Editing a nanobody against a BLUF domain-containing protein

The target, a BLUF domain-containing protein from Lacimicrobium: MTQQRLYQLIYISDATGPVTQTILDDIAIQAKIYNAGVQITGRLLATDKHFIQVLEGGKGEVEALMGKISEDKRHHNLRILSRGPVVGREFSQWSMGVKGYLDEQEQQDMIQILNMYGANHSYSEEQVEALYFLIQKA

The starting nanobody, numbered sequentially like the target: QVQLAESGGGLVQPGGSLRLSCSASGGIFHLYAMGWYRQAPGKQRELVASIYGGLDPKTNYADSVKGRFTISRDNVEKRVYLEMNNLKPEDTAVYYCNADNGEDDYWGQGTQVTVSS

Computed backbone of the complex, before any changes:
């Protein structure tokens, strides 16, 4: 029968100030309500310095959400690593799975990896693939 | 632009096995469902097997190959495989690798598989 045409977008951004759990909780609440209403799913990872996000959904809905995200004052220097059509929804269990890596003692290896990605301004295809699977697994 | 190259075809006796390989270059590999199609002389190209791009990917098989063929992918090396067991003369065809994201699709040049005694 008719298969939904899906679009995927991955971005990294720099936090305007230190990311806190309160900020992440606010993002999770707002994203859960909005994304469920437009059938967007995905995952957001954050360190105290960066946001890293994958979005899945209809192309128009993903592009409209990116418009709102690009105007959010909690971050800047947004870099789109990948966007395009995709087959299959990979994050269907979440309207947005938000996970913070803010506790230095708990997840130091992941904090270092994510901050390394956030420090770059350009990304190879191999780096984008590796980051995608990291987001999916985290 | 995704470019695909198949290998592993050849001549094999009925009941035998072959493993086809397809390497992909270019593009973001996880966006693509990968697939194997085949075309026998005088017939239309048909889907043999497909596999989605995630870490736990959904697979699909033509009824005629279920239980005998296995598709898999290696997202690190950007390769897709078709393990073909218990081959039959009706499996004789040119096998094509395909990458498809729902909007664009790309094809390899094909590899011949011949099952004959």
């Amino acid at each position: 029968m008719t298969q939904q045409r899906l679009y995927q977008l991955i971005y990294i951004s720099d936090a305007t100030g230190p990311v806190t759990q309160t900020i992440l909780d606010d993002i999770a609440i707002q994203a859960k309500i909005y994304n469920a209403g437009v059938q967007i799913t995905g995952r957001l990872l954050a360190t105290d310095k960066h946001f890293i996000q994958v979005l899945e959904g209809g192309k128009g809905e993903v592009e409209a959400l990116m418009g709102k995200i690009s105007e959010d004052k909690r971050h800047h220097n947004l870099r789109i690593l990948s966007r395009g059509p995709v087959v299959g929804r990979e994050f269907s269990q979440w309207s947005m799975g938000v996970k913070g890596y803010l506790d230095e003692q708990e997840q130091q290896d992941m904090i270092q990896i994510l901050n390394m990605y956030g420090a770059n301004h350009s990304y190879s295809e191999e780096q984008v693939e590796a980051l995608y699977f990291l987001i999916q697994k985290a | 632009q995704v470019q695909l190259a198949e290998s592993g075809g050849g001549l094999v006796q009925p009941g035998g096995s072959l493993r086809l390989s397809c390497s992909a270059s270019g593009g973001i590999f996880h966006l693509y469902a990968m697939g194997w199609y085949r075309q026998a002389p005088g017939k239309q190209r048909e889907l043999v097997a497909s596999i989605y791009g995630g870490l736990d990917p959904k697979t699909n098989y033509a009824d005629s190959v279920k239980g005998r063929f296995t598709i898999s992918r290696d997202n690190v090396e950007k390769r897709v495989y078709l393990e073909m067991n218990n081959l039959k003369p009706e499996d004789t065809a040119v096998y094509y690798c395909n990458a498809d994201n729902g909007e664009d699709d790309y094809w390899g040049q094909g590899t011949q598989v011949t099952v004959s005694s």

Every structure and binding effect described here was computed, and none was measured.

The first mutant was G53I+N101H, and with these edits in the sequence, predicted affinity was lower. It put a branched side chain into the binder's CDR2 and a ring into CDR3. Neither it nor the starting design could be placed reliably on the target, so there were no contacts to explain the drop. The starting design remained the current lead.

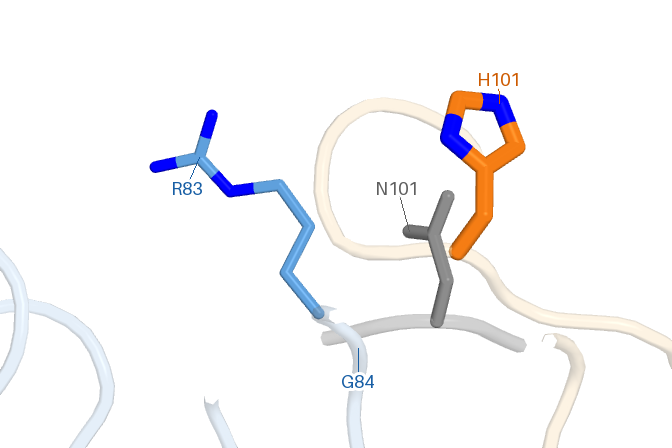
N101H near target R83 and G84, with the old binder laid onto the new pose, the old side chain in gray, the new one in orange and target residues in blue. Each close-up shows one of several predicted models, with close polar atoms joined by dashes; the text goes by what most predictions agree on, which may be fewer bonds.

The way I read the prediction, L31F in CDR1 was a gain for binding. The binder now had a well-defined pose, with F31 resting against Q8, R83 and G84 on the target's strands and V86 in the following loop. A broad, flat ring probably covered this patch better than leucine could. This mutant became the current lead.

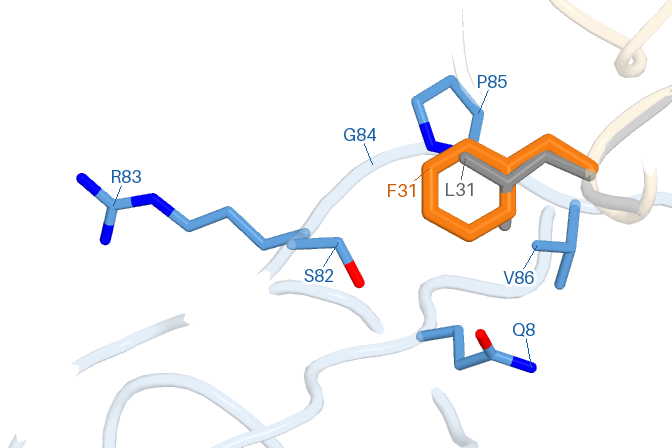
L31F with target Q8, S82, R83, G84, P85 and V86.

The G27R mutant was predicted to bind far less avidly than the current lead. The backbone of G27, in CDR1, had hydrogen-bonded to E125 on a target helix. Arginine might seem a natural partner for that glutamate, but the pose became uncertain, so a nearby opposite charge was evidently not enough. G27 stayed.

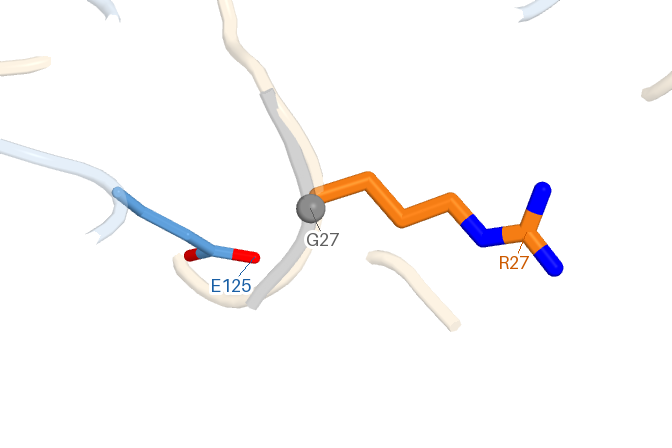
G27R with target E125.

With G54R+L55I in CDR2, the binder ranked above the current lead in predicted binding. G54 had only grazed target E90, F133 and Q136. R54 lay against the latter two, hydrogen-bonded through its backbone to E90, and engaged target E129 with a salt bridge and a hydrogen bond to that residue's backbone. I55 kept leucine's contacts with target Q136 and K137 but lost F133.

Elsewhere, the binder's F31 settled against target S82, and its Y52 gained a hydrogen bond to the backbone of target G88. Neither edit could be credited alone, and both were carried forward.

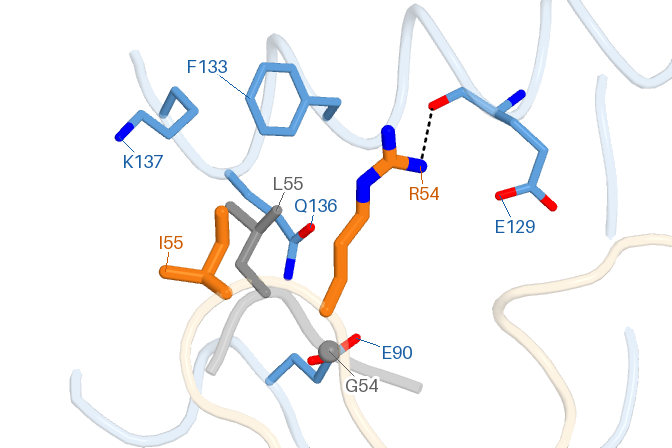
L55I and G54R with target E90, E129, F133, Q136 and K137.

In the I55T+N101T mutant, the modelled bond with the target was much weaker than in the current lead. I55 had leaned on the target's helical Q136 and K137, and N101 on its P85, but with two threonines no dependable pose remained. Shrinking I55 and making it polar may have cost useful nonpolar contact, though the CDR3 edit could equally have been responsible. Both were dropped.

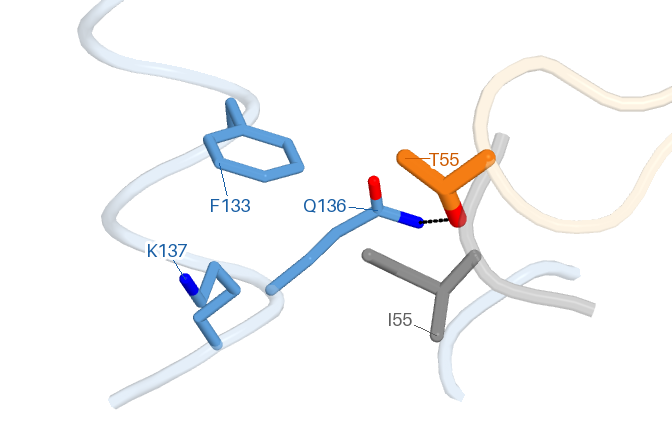
I55T with target F133, Q136 and K137.

Once H30T+G102A was in the sequence, computed affinity fell sharply. H30 in CDR1 had hydrogen-bonded to target Q8 and E129, bonded to E129 through its backbone too, and rested against E129 and Y132. G102 in CDR3 had merely brushed target V87. The mutant had no clear placement. I suspected the loss of histidine, whose ring can both hydrogen-bond and lie against other side chains, but the pair did not isolate it. Neither edit was kept.

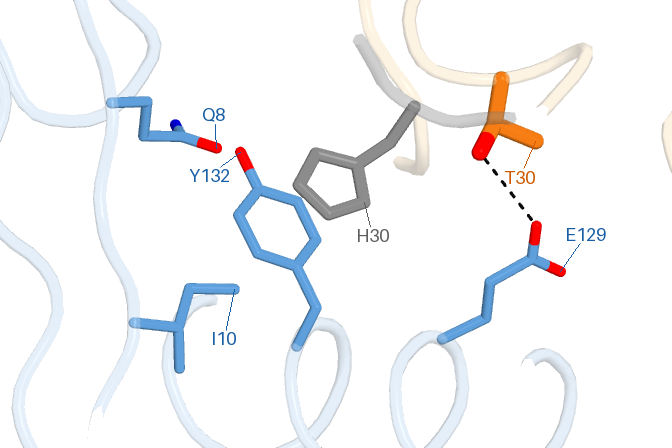
H30T with target Q8, I10, E129 and Y132.

As I saw it, R54S was a predicted gain for binding. Serine gave up arginine's salt bridge and hydrogen bond with target E129, along with its contacts with F133 and Q136, retaining just the backbone hydrogen bond to E90. Lost contacts do not explain an improvement. Perhaps immobilizing a long, charged side chain and stripping away its water had cost more than the salt bridge repaid. The S54 design became the current lead.

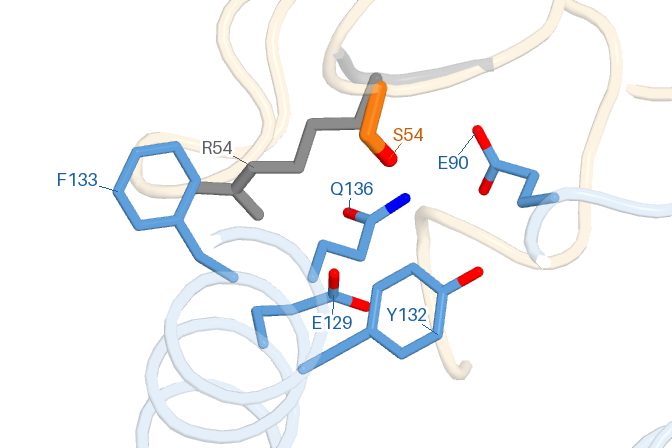
R54S with target E90, E129, Y132, F133 and Q136.

The G26D mutant was expected to bind about as well as the current lead. Both glycine and aspartate at this CDR1 position barely reached target E125. The position seemed peripheral enough to tolerate a negative charge near a glutamate, but the edit was not adopted.

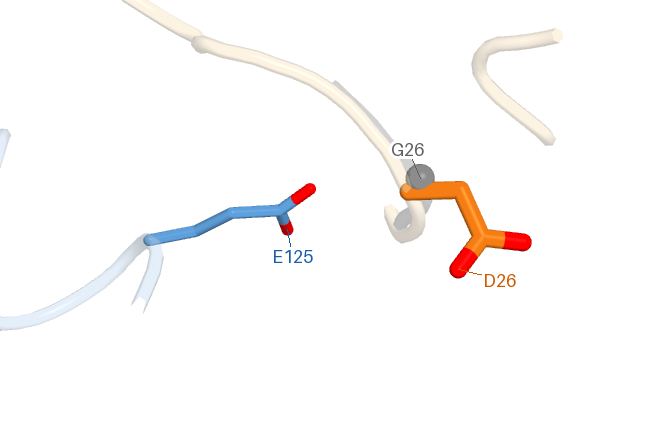
G26D with target E125.

With F31L+G102D, the binder slipped below the current lead in predicted binding. Leucine still met target Q8 and V86 but lost S82, R83 and G84, while the backbone of D102 gained a hydrogen bond to target R5. Although two things changed, the reduced coverage fitted the earlier result favoring phenylalanine at 31. The current lead stood.

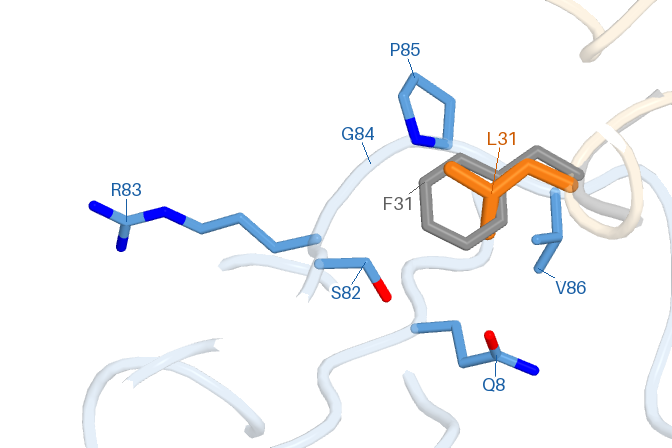
F31L with target Q8, S82, R83, G84, P85 and V86.

In the G27F+S54N mutant, the computed bond with the target was about as strong as in the current lead. F27 preserved the backbone hydrogen bond to target E125. N54 preserved the one to E90, and also lay against and hydrogen-bonded to Q136. The backbones of binder G26 and G102 gained hydrogen bonds to target E125 and R5, respectively.

These extra contacts brought no net benefit, and the pair was set aside. Still, since phenylalanine fitted at 27, bulk alone was unlikely to have been arginine's problem there.

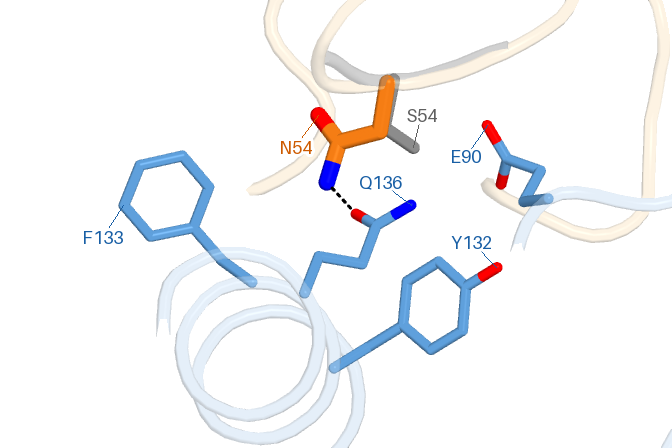
S54N with target E90, Y132, F133 and Q136.

Once F29N+H30K was in place in CDR1, predicted affinity was far lower. Both original residues had made backbone hydrogen bonds to target E129, and H30 had also linked target Q8 with Y132. Without the two rings, the pose could no longer be trusted. Flexible lysine is a poor mimic of histidine's shape, though the edit at 29 may have done as much harm. Both were discarded.

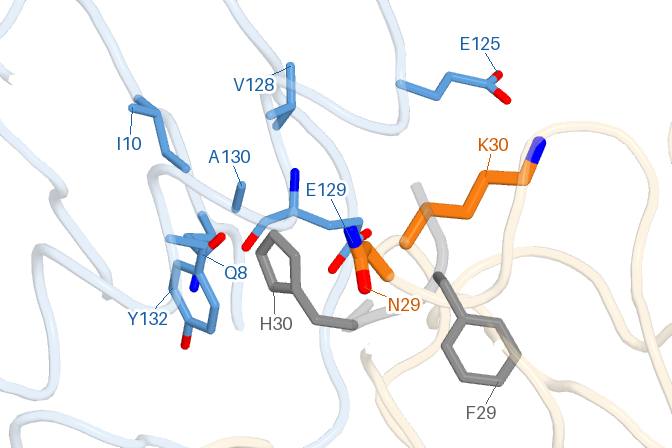
H30K and F29N, with the mutant laid onto the earlier design's pose, among target Q8, I10, E125, V128, E129, A130 and Y132.

To my eye, D100I in CDR3 was a loss for modelled binding. Aspartate and isoleucine each only skimmed target V87, so the contacts offered no explanation. Aspartate may have helped shape the binder's own loop, and it was retained.

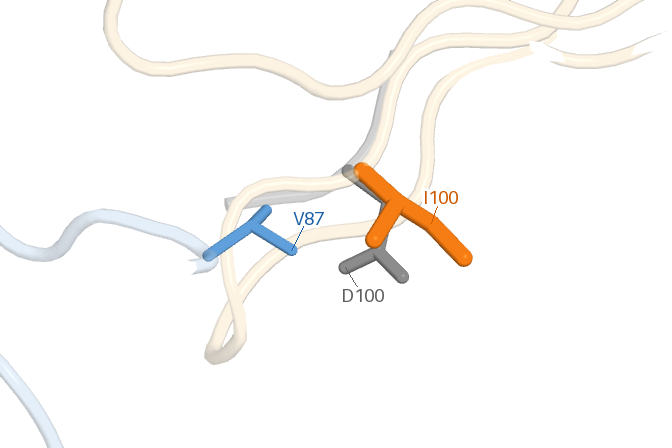
D100I with target V87.

The N101V mutant was predicted to bind less avidly than the current lead. N101 had sat against target P85, whereas valine made only glancing contact with R5, P85 and V87. The binder's E103 lost its contact with P85 as well. Valine branches close to the backbone and may have shifted CDR3 away from the proline. N101 stayed.

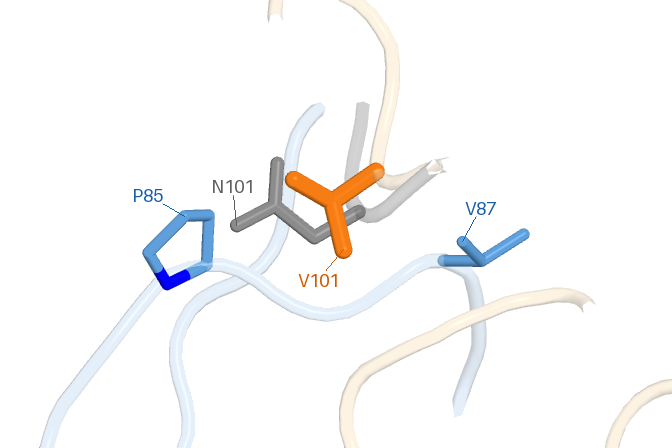
N101V with target P85 and V87.

With F29R, the binder ranked far below the current lead in predicted binding, and its placement became unreliable. F29's hydrogen bond to target E129 had come from its backbone, which arginine could also supply, so that contact did not explain the result. The ring may have held CDR1 in a shape that a charged, flexible side chain could not support. The edit was rejected.

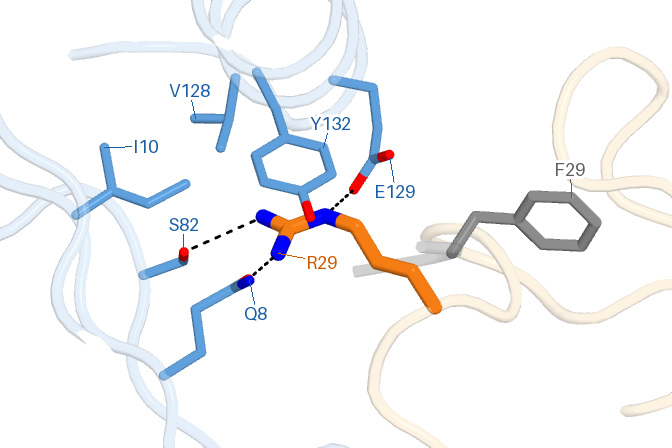
F29R with target Q8, I10, S82, V128, E129 and Y132.

In the F29K+G102Y mutant, the bond with the target was predicted to be much weaker than in the current lead. With no credible pose, neither F29's backbone bond to target E129 nor G102's light touch on V87 could be traced. Lysine at 29 echoed the arginine result, although a large tyrosine in CDR3 may have contributed. Neither edit went forward.

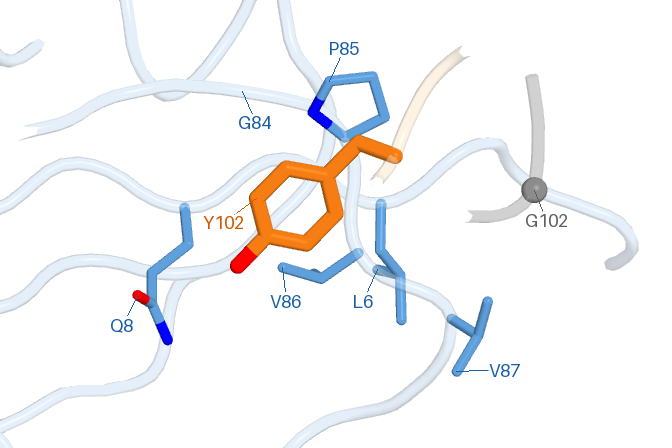
G102Y, with the mutant laid onto the earlier design's pose, near target L6, Q8, G84, P85, V86 and V87.

Once I28N+Y52L was introduced, expected affinity dropped steeply and the pose was left in doubt. I28 in CDR1 had nestled against target S82 and V128, between strand and helix. Y52 in CDR2 had covered target V87 and G88 and hydrogen-bonded to the G88 backbone. Asparagine removed a hydrophobic surface, and leucine removed a ring and its hydroxyl. Either could have mattered, and both were abandoned.

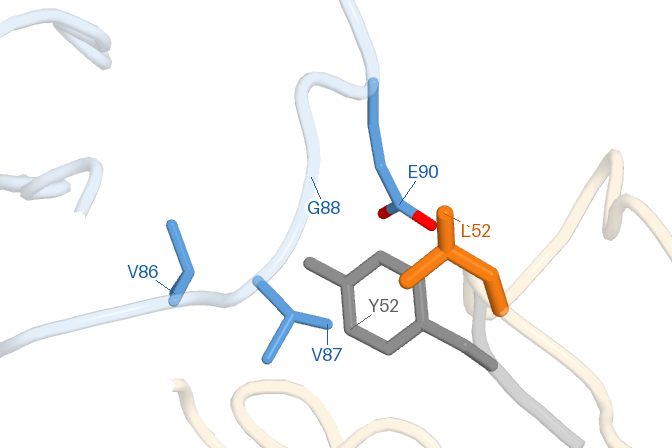
Y52L with target V86, V87, G88 and E90.

The way I read it, A33L+Y52I was a large predicted loss for binding. Leucine at 33, in CDR1, hardly reached target V87, just like alanine. I52 still lay against V87 but lost both the contact with G88 and the hydrogen bond to its backbone, and binder F31 lost target S82. This suggested that an aliphatic side chain could do only part of tyrosine's job, though A33L was not ruled out. The current lead was unchanged.

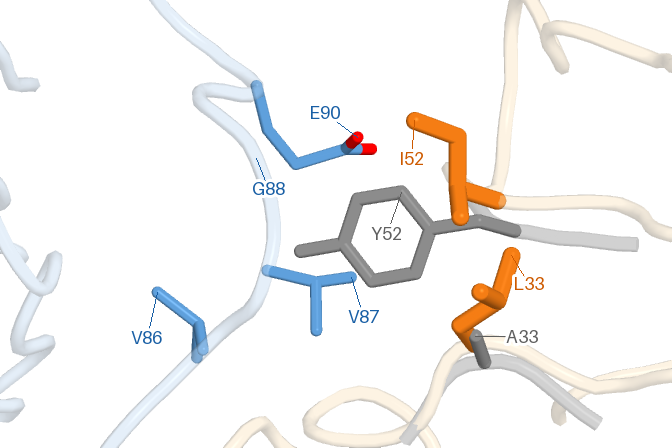
Y52I and A33L with target V86, V87, G88 and E90.

The G26Q+A33R mutant was predicted to bind more avidly than the current lead. Q26 remained at the fringe of target E125, but R33 made firm contact with V87, probably using the nonpolar stretch of its long side chain. The binder's framework residue V76 also came to rest against target E129. The contacts pointed toward A33R, but it was never tested alone. Both edits were kept.

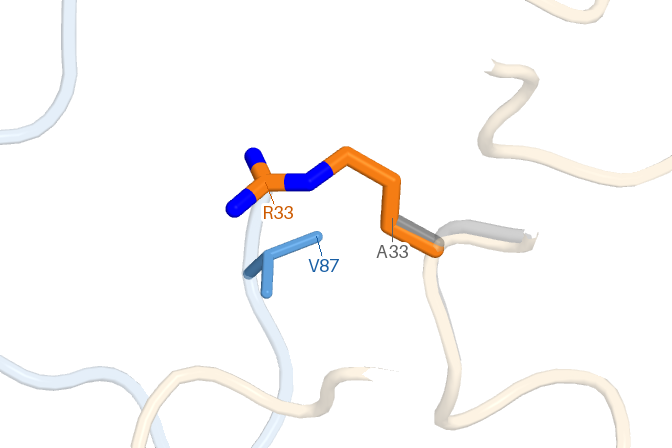
A33R with target V87.

That design was the best overall, with a well-defined modelled interface and far better predicted binding than the start. It differed from the start by G26Q+L31F+A33R+G54S+L55I.

Its sequence was: QVQLAESGGGLVQPGGSLRLSCSASQGIFHFYRMGWYRQAPGKQRELVASIYGSIDPKTNYADSVKGRFTISRDNVEKRVYLEMNNLKPEDTAVYYCNADNGEDDYWGQGTQVTVSS

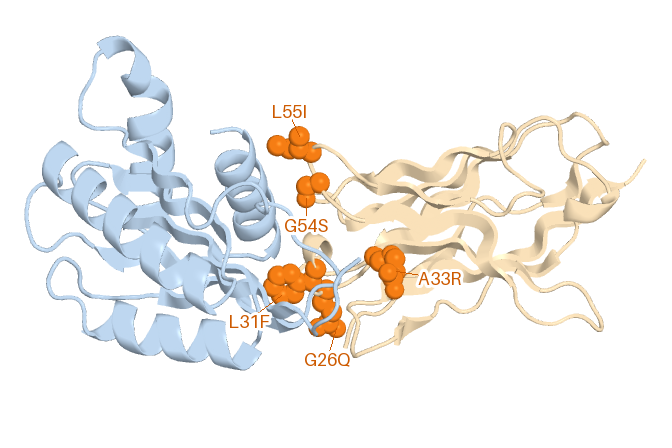
The whole final complex, with the target in pale blue, the binder in pale orange and side chains that differ from the start as orange spheres.

The predictions favored a binder whose CDR1 spanned the target's strands and helix. That meant an aromatic ring at 31 over target Q8, S82 to G84 and V86, histidine at 30 between Q8, E129 and Y132, phenylalanine at 29, and hydrophobic isoleucine at 28 against S82 and V128. The evidence for 28 and 30 came only from paired edits. Backbone hydrogen bonds from 27, 29 and 30 held the target's E125 and E129, supported by a salt bridge from framework K78 to E125.

Along the target's V87 and G88 loop, the models favored tyrosine at 52 and, tentatively, the reach of arginine at 33. A small polar residue suited 54, where the final serine bonded to target E90 and Q136 and lay against Y132, while hydrophobic I55 met F133, Q136 and K137. In CDR3, D100 and N101 were best left alone, with N101 and E103 against target P85 and the G102 backbone bonded to R5.

The main thing the predictions argued against was adding positive charge merely because the target offered glutamates. Arginine fared badly at 27 and 29, and even its salt bridge at 54 lost out to serine. They also discouraged giving up the rings at 29, 30, 31 and 52, or putting branched hydrophobic residues at 100 and 101.